Q: A lone histidine sits on a strand in the binding site of this target, an HPr-rel-A system PqqD family protein from Pseudorhodoferax sp. Leaf274. How does a nanobody meet it?

The target: MWRVHPDARLRMRHWGDESVVYHGASGSTHRLALPVGEMLELLQSVQATPEQISERIDLDRGDVDQVLQEMLRLGIAERL

The starting nanobody: QVQLVESGGGVVQTGDSLMLSCTVSGHLSDNNIAGWFRQTPRKQREFVAAISGLFRHTIYGNSVKGRFTVSRDNAKNMVYLRMNSLKPEDTAVYFCAVGDSLIDIYVRPEEYDYWGQGTQVTVSS

Predicted complex (target, then binder):
């Protein structure tokens, strides 16, 4: 199970095929492809397994796993 | 440790097409974003195009959108820029660049870690 880290304080805006995400805890700003932004929006609303994310957003499981590990490294997401 | 070499530049006429290639001596992977920049003597380095490693998301500078296409082949360690409908304003030295990013899209030169030497493109009117 994965979720957005409760202390991340994300602020997101979407336009076109991209999202801009402000990560309040680190002060970093990320410009992300749409699928990554969709993953973050989902995980802000619910806790989910990688399989549930893959199905909901129609992404390859391997790609989802890579993004989740990077979000963990950045402090944006955590594994329960 | 990573070296980039651009090729395919030259002198062409207005309206022509040209393809630039960038050979990456290191391992090009999903953890890398690749980009193209260009520079003339009178202007700052301008963002042209980028392609992310994961998802192959592309983004273009406004002046080239619809005319240029960026692509990559990680297995061959190659990055490409196809330039169609060339104009005299496209005359510049074109630089290939690579940055360390799985999910971020970089459009600013300072976000890229490795740079090629550049290849000249000259578009005659």
């Amino acid at each position: 199970m994965w979720r957005v880290h409760p202390d991340a304080r994300l602020r997101m805006r979407h336009w076109g095929d991209e999202s801009v995400v402000y990560h309040g805890a680190s002060g970093s700003t990320h410009r992300l492809a749409l699928p990554v932004g969709e993953m973050l929006e989902l995980l802000q609303s619910v806790q989910a397994t990688p399989e549930q994310i893959s199905e909901r957003i129609d992404l390859d499981r391997g790609d989802v796993d890579q993004v989740l590990q990077e979000m963990l490294r950045l402090g944006i997401a955590e594994r329960l | 440790q990573v070296q980039l070499v651009e090729s395919g530049g030259g002198v062409v006429q207005t309206g022509d097409s040209l393809m630039l290639s960038c050979t990456v001596s290191g391992h090009l992977s999903d953890n890398n974003i690749a980009g193209w920049f260009r520079q003339t003597p009178r202007k700052q380095r301008e963002f042209v195009a980028a392609i992310s490693g994961l998802f192959r998301h592309t983004i273009y500078g406004n002046s080239v959108k619809g005319r240029f296409t960026v692509s990559r082949d990680n297995a061959k360690n190659m990055v490409y820029l196809r330039m169609n409908s060339l104009k005299p304003e496209d005359t510049a030295v074109y630089f290939c660049a690579v940055g360390d990013s799985l999910i971020d899209i970089y459009v600013r030169p300072e976000e890229y870690d490795y740079w090629g030497q550049g290849t000249q493109v000259t578009v005659s009117s």

A: Numbering each chain sequentially, that is target His30, and it hydrogen bonds to Asp104 in the binder's CDR3. That loop and CDR2 together cover the strand and the helices beside it. Nothing here is measured in a lab: structures and outcomes alike come from a predictive model.

Q: What does Asp104Trp/Ile105Val do to the binder?

A: Next to Asp104 and its bond to target His30, Ile105 rests against target Arg31 and Leu32, pairing backbones with Arg31. The calculation strongly disfavors this mutant relative to the start. It has no reliable placement on the target. The strand pairing may be disturbed, but neither change can be blamed alone.

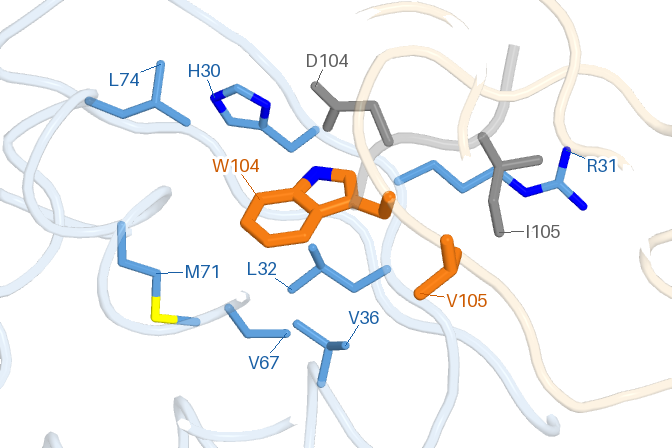
Asp104Trp/Ile105Val, with old side chains gray, new ones orange, and target residues, including His30, Arg31 and Leu32, blue. Here and below, any dashes link polar atoms that lie close in one sampled model; some don't hold up in repeat predictions, and the text doesn't count them.

Q: And Phe55Tyr, in CDR2?

A: Phe55 lies against target Val36, Leu59, Asp63 and Val67. By the model, the mutant is less likely to bind, and its position becomes uncertain. The added hydroxyl may be costly to bury in this mostly nonpolar patch.

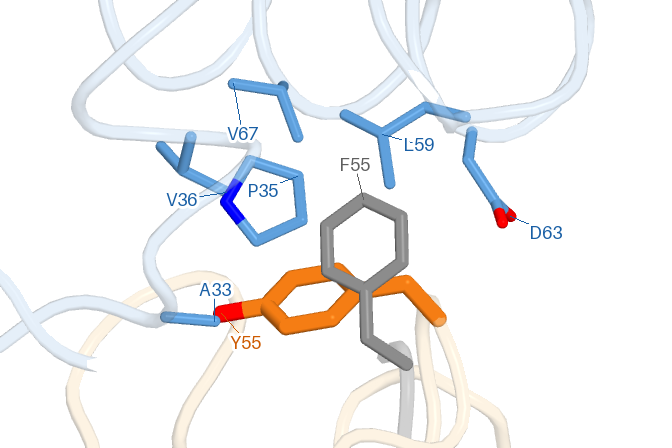
Phe55Tyr with target Val36, Leu59, Asp63 and Val67.

Q: What about Ile59Asp/Ile105Tyr?

A: Binder Ile59, in CDR2, touches target Arg31, as does Ile105 at the strand pairing. The modelled interface deteriorates sharply, leaving no dependable arrangement. Aspartate near arginine sounds attractive, but burying a charge or crowding the strand with a ring could outweigh that.

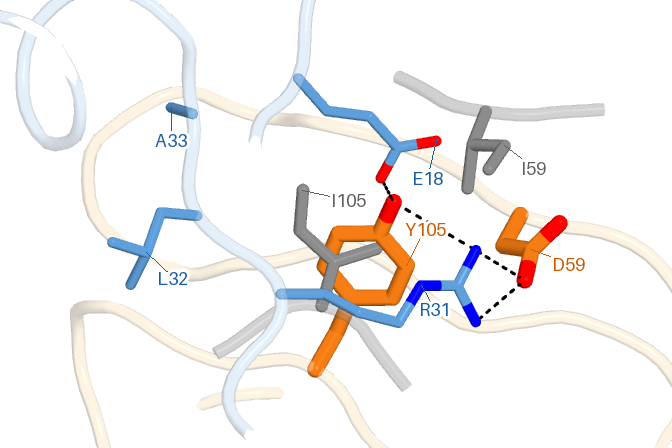
Ile59Asp/Ile105Tyr with target Glu18, Arg31 and Leu32.

Q: How does Leu54Trp/Ile59Lys fare?

A: In CDR2, Leu54 contacts target Asp63, and Ile59 contacts target Arg31. This mutant is far less likely to bind, by the model, which cannot place it with confidence. Tryptophan may be too large, or lysine may be repelled by the arginine.

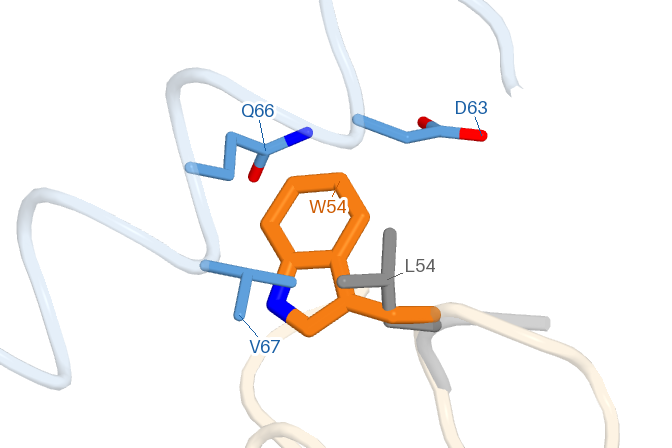
Leu54Trp laid onto the earlier design's pose, with target Asp63, Gln66 and Val67.

Q: What happens with Asp104Glu?

A: This lengthens the partner of target His30 by one carbon and keeps its charge. It is heavily disfavored by the calculation, and no clear binding mode emerges. Perhaps a carboxylate fits here only at aspartate's reach.

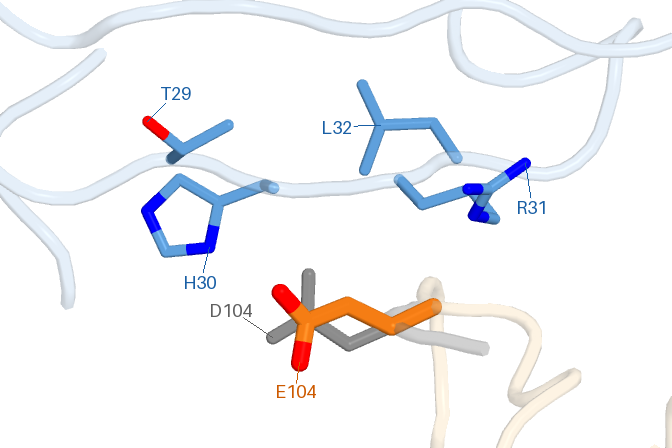
Asp104Glu with target Thr29, His30, Arg31 and Leu32.

Q: And Ile103Asn, in CDR3?

A: Ile103 sits between strand and helix, against target Leu32, Val67 and Glu70. The modelled interface deteriorates greatly, and the binder's location is unsure. A polar amide probably gives up water there without finding hydrogen bonds in return.

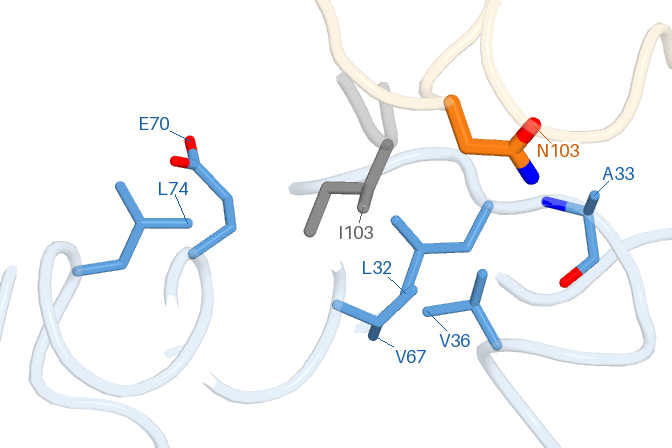
Ile103Asn laid onto the earlier design's pose, with target Leu32, Val67 and Glu70.

Q: What does Phe55Lys do?

A: It replaces the ring lying on target Val36, Leu59, Asp63 and Val67. The calculation disfavors it. Lysine makes no lasting contact with the target, which suggests that the patch suits a nonpolar group despite its aspartate.

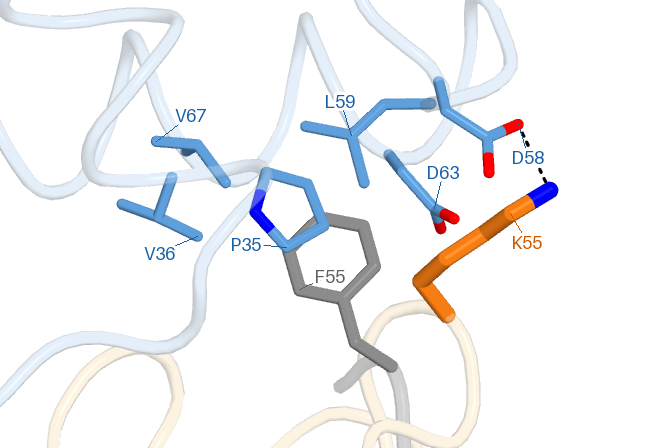
Phe55Lys with target Val36, Leu59, Asp63 and Val67.

Q: How about Asp104Tyr?

A: The aspartate bonded to target His30 gives way to an aromatic ring. The modelled interface is about as good as before, so the start remains the running best. Tyrosine leans on target His30, Leu32 and Leu74, while binder Ile103 gains target Val36. Broader packing plausibly makes up for the lost hydrogen bond.

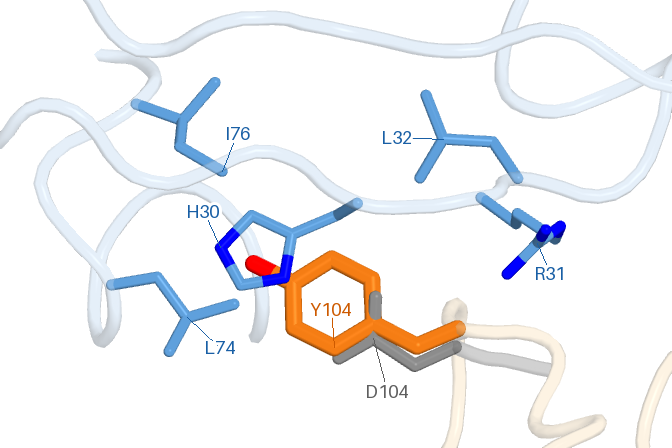
Asp104Tyr with target His30, Leu32 and Leu74.

Q: And His57Trp/Asp104Leu?

A: His57, in CDR2, touches target Asp17, Glu18 and Ala33 and hydrogen bonds to Glu18, while Asp104 holds target His30. The model makes this mutant less likely to bind. Tryptophan bonds to the backbone of target Asp17 and reaches Leu34 and Pro35, leucine rests on target His30, and Ile103 gains target Val36. Those contacts may not repay the two original hydrogen bonds.

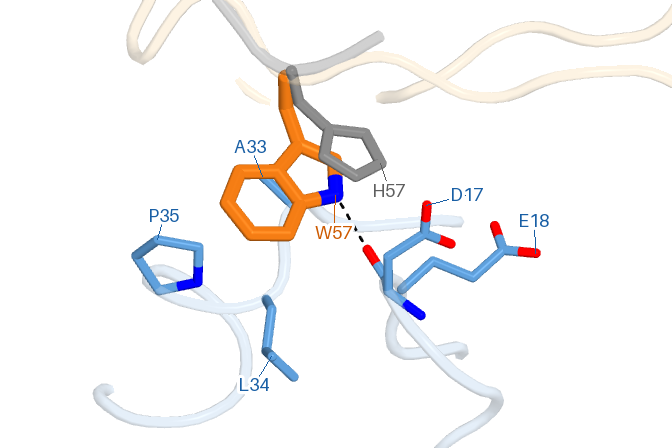
His57Trp with target Asp17, Glu18, Ala33, Leu34 and Pro35.

Q: What of His57Phe/Asp104Pro?

A: The same partners of target Glu18 and His30 are replaced. The calculation strongly disfavors the pair and gives no trustworthy complex. Neither new side chain can hydrogen bond, and proline might also distort CDR3.

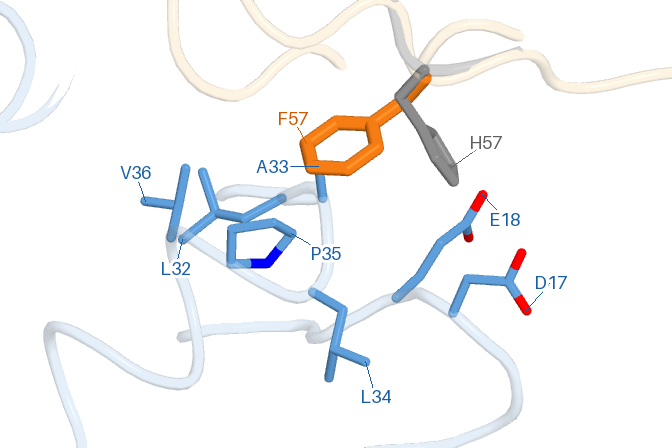
His57Phe laid onto the earlier design's pose, with target Asp17, Glu18 and Ala33.

Q: What does Ser52Thr do?

A: Ser52, in CDR2, has no stable contact with the target. The modelled interface improves, and this becomes the running best. Threonine has no stable contact either, though Ile103 gains target Val36 and binder Asp30 comes near the like-charged target Asp63. These contacts do not readily explain the gain; an effect on loop shape is possible.

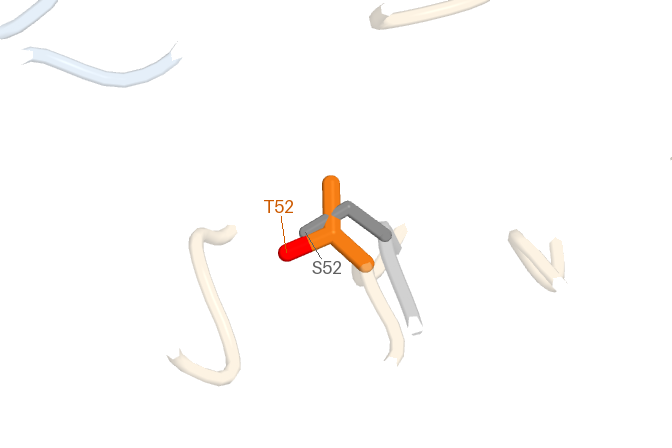
Ser52Thr, with no target residue close enough to draw.

Q: With Thr52 kept, what about Ile103Tyr/Asp104Tyr?

A: Ile103 now meets target Leu32, Val36, Val67 and Glu70, and Asp104 still bonds to target His30. Binding is much less likely, by the model, with no convincing placement. Since Asp104Tyr alone is tolerated in the starting design, suspicion falls on the bulky ring at 103, though that change is not isolated.

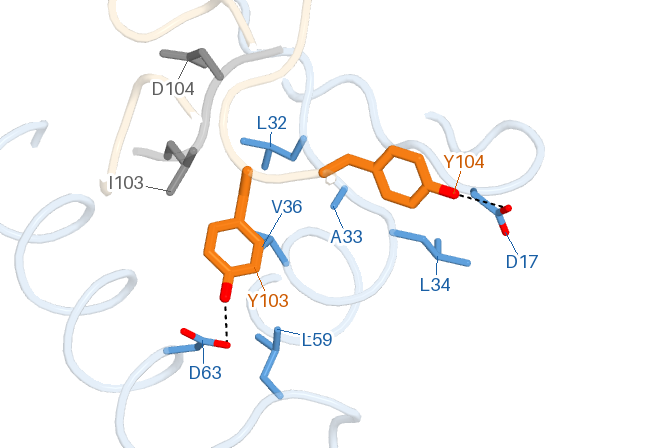
Ile103Tyr/Asp104Tyr with target Leu32, Ala33 and Val36.

Q: And Asp104Ser/Ile105Val?

A: Asp104 holds target His30, while Ile105 touches target Glu18, Arg31 and Leu32 and makes the backbone pairing. There is a large deterioration in the modelled interface, and its geometry is uncertain. Two smaller side chains may leave the strand poorly supported.

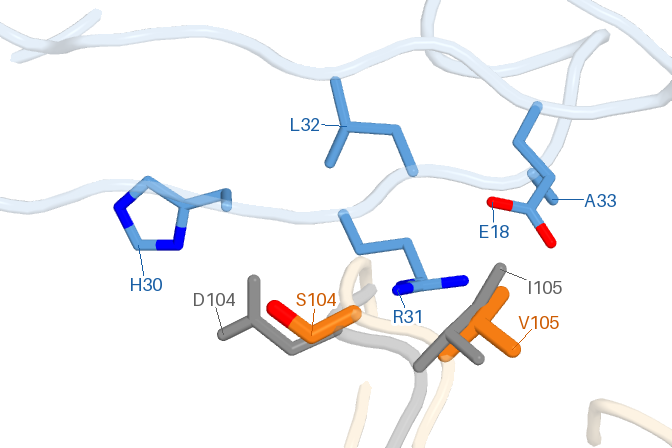
Asp104Ser/Ile105Val with target Glu18, His30, Arg31 and Leu32.

Q: How does Ile59Thr fare?

A: In the running best, binder Ile59 only grazes target Glu18 and Arg31. The calculation favors the change, which is carried forward with Thr52. Threonine hydrogen bonds to target Glu18, so the gain probably comes from trading a marginal nonpolar contact for a specific polar one.

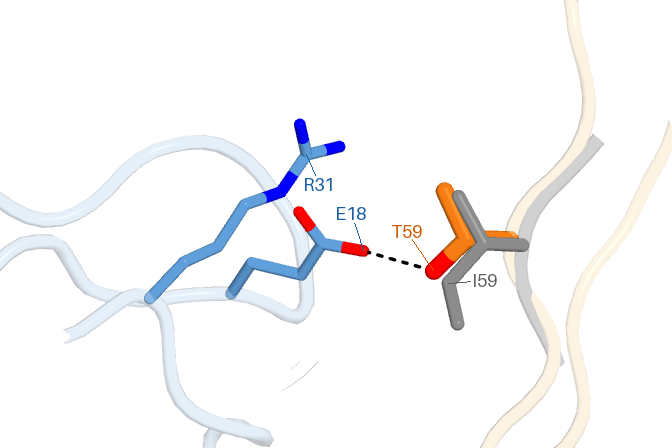
Ile59Thr with target Glu18 and Arg31.

Q: What about Val107Pro, in CDR3?

A: Val107 just brushes target Arg31. By the model, this mutant is far less likely to bind than the running best. Proline keeps no consistent target contact. So small a loss hardly explains the result, but proline's constrained backbone may reshape the loop.

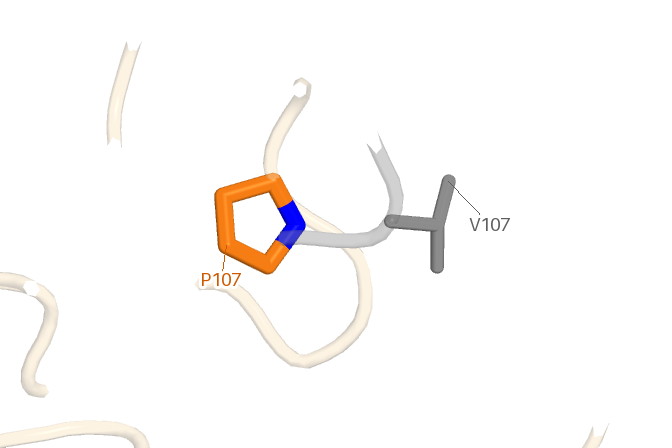
Val107Pro, with the old binder laid onto the new pose and no target residue near enough to draw.

Q: And Phe55Val/Leu102Pro?

A: Phe55 covers target Pro35, Val36, Leu59, Asp63 and Val67, while Leu102, in CDR3, touches target Gln66 and Glu70. The modelled interface improves, and both changes join the running best. Valine keeps only target Leu59, and proline only target Glu70. Elsewhere, binder Asp30 in CDR1 gains a hydrogen bond to target Gln66, Leu54 shifts from target Asp63 to Val67, and Ile103 from target Val67 to Met71. The smaller residues may let the loops settle differently against the helix, but neither earns the credit alone.

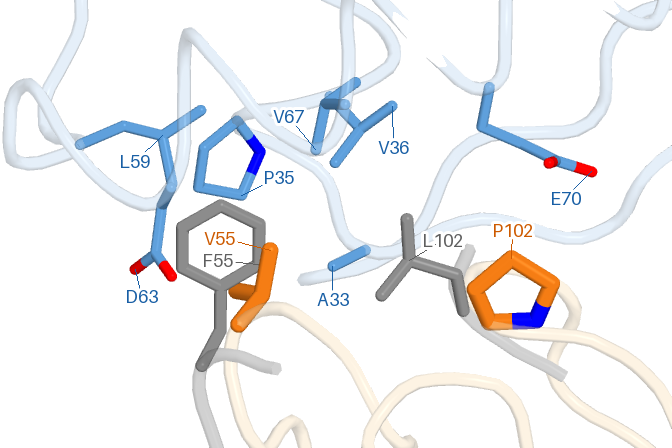
Phe55Val/Leu102Pro with target Val36, Leu59, Val67 and Glu70.

Q: What does Val55Phe/Asp104Thr do?

A: Val55 touches target Leu59, and Asp104 bonds to target His30. This pair is strongly disfavored by the calculation. Phenylalanine regains its broad contacts and threonine still bonds to His30. However, Ile103 returns from target Met71 to Val36 and Val67, Leu54 loses target Val67, and binder Asp30 loses target Gln66. Undoing that arrangement may be the cost, although threonine could contribute.

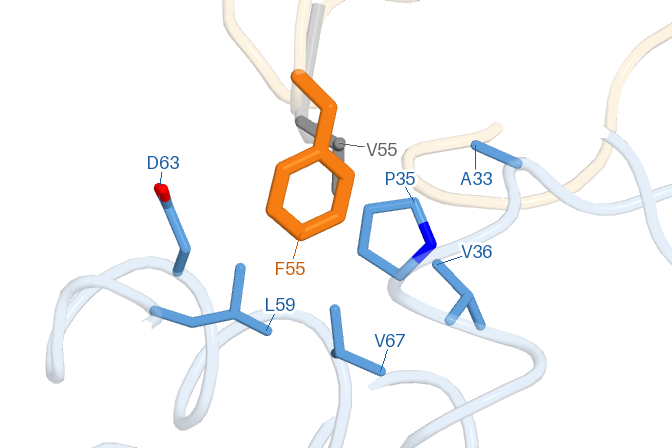
Val55Phe with target Pro35, Val36, Leu59, Asp63 and Val67.

Q: Which design is best overall?

A: It is Ser52Thr/Phe55Val/Ile59Thr/Leu102Pro. By the model, it is far more likely to bind than the start, and its interface is confidently predicted.

Its sequence: QVQLVESGGGVVQTGDSLMLSCTVSGHLSDNNIAGWFRQTPRKQREFVAAITGLVRHTTYGNSVKGRFTVSRDNAKNMVYLRMNSLKPEDTAVYFCAVGDSPIDIYVRPEEYDYWGQGTQVTVSS

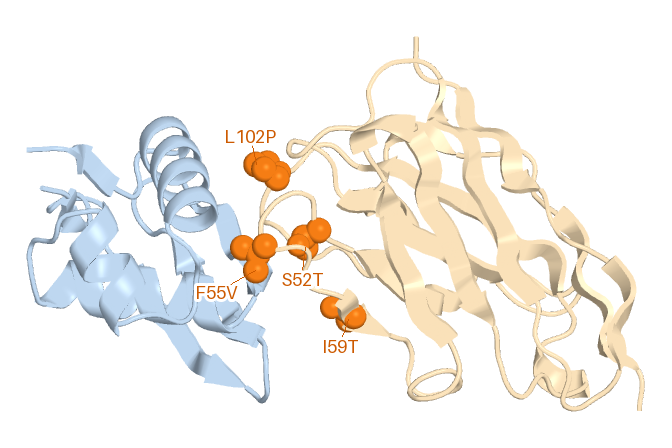
The whole final complex, target pale blue and binder pale orange, with side chains that differ from the start as orange spheres.

Q: So what does this target want from a binder?

A: In CDR3, the predictions favor isoleucine at 103, against target Leu32, Glu70 and Met71, and keeping Ile105 where the backbone pairs with target Arg31. Facing target His30, position 104 takes a short, hydrogen-bonding aspartate, with tyrosine's packing about equal in the starting design.

In CDR2, they favor His57 and Thr59 as polar partners for target Glu18, threonine at 52, and nonpolar residues at 54 and 55. Val55 together with Pro102 is preferred to the larger original pair, with binder Asp30 reaching target Gln66, so more contact at one position need not mean a better interface.

The predictions argue against tyrosine or lysine at 55, asparagine at 103, glutamate at 104 and proline at 107. Replacements at 54, 57 and 105 are disfavored too, but only alongside other changes, so their individual costs remain uncertain.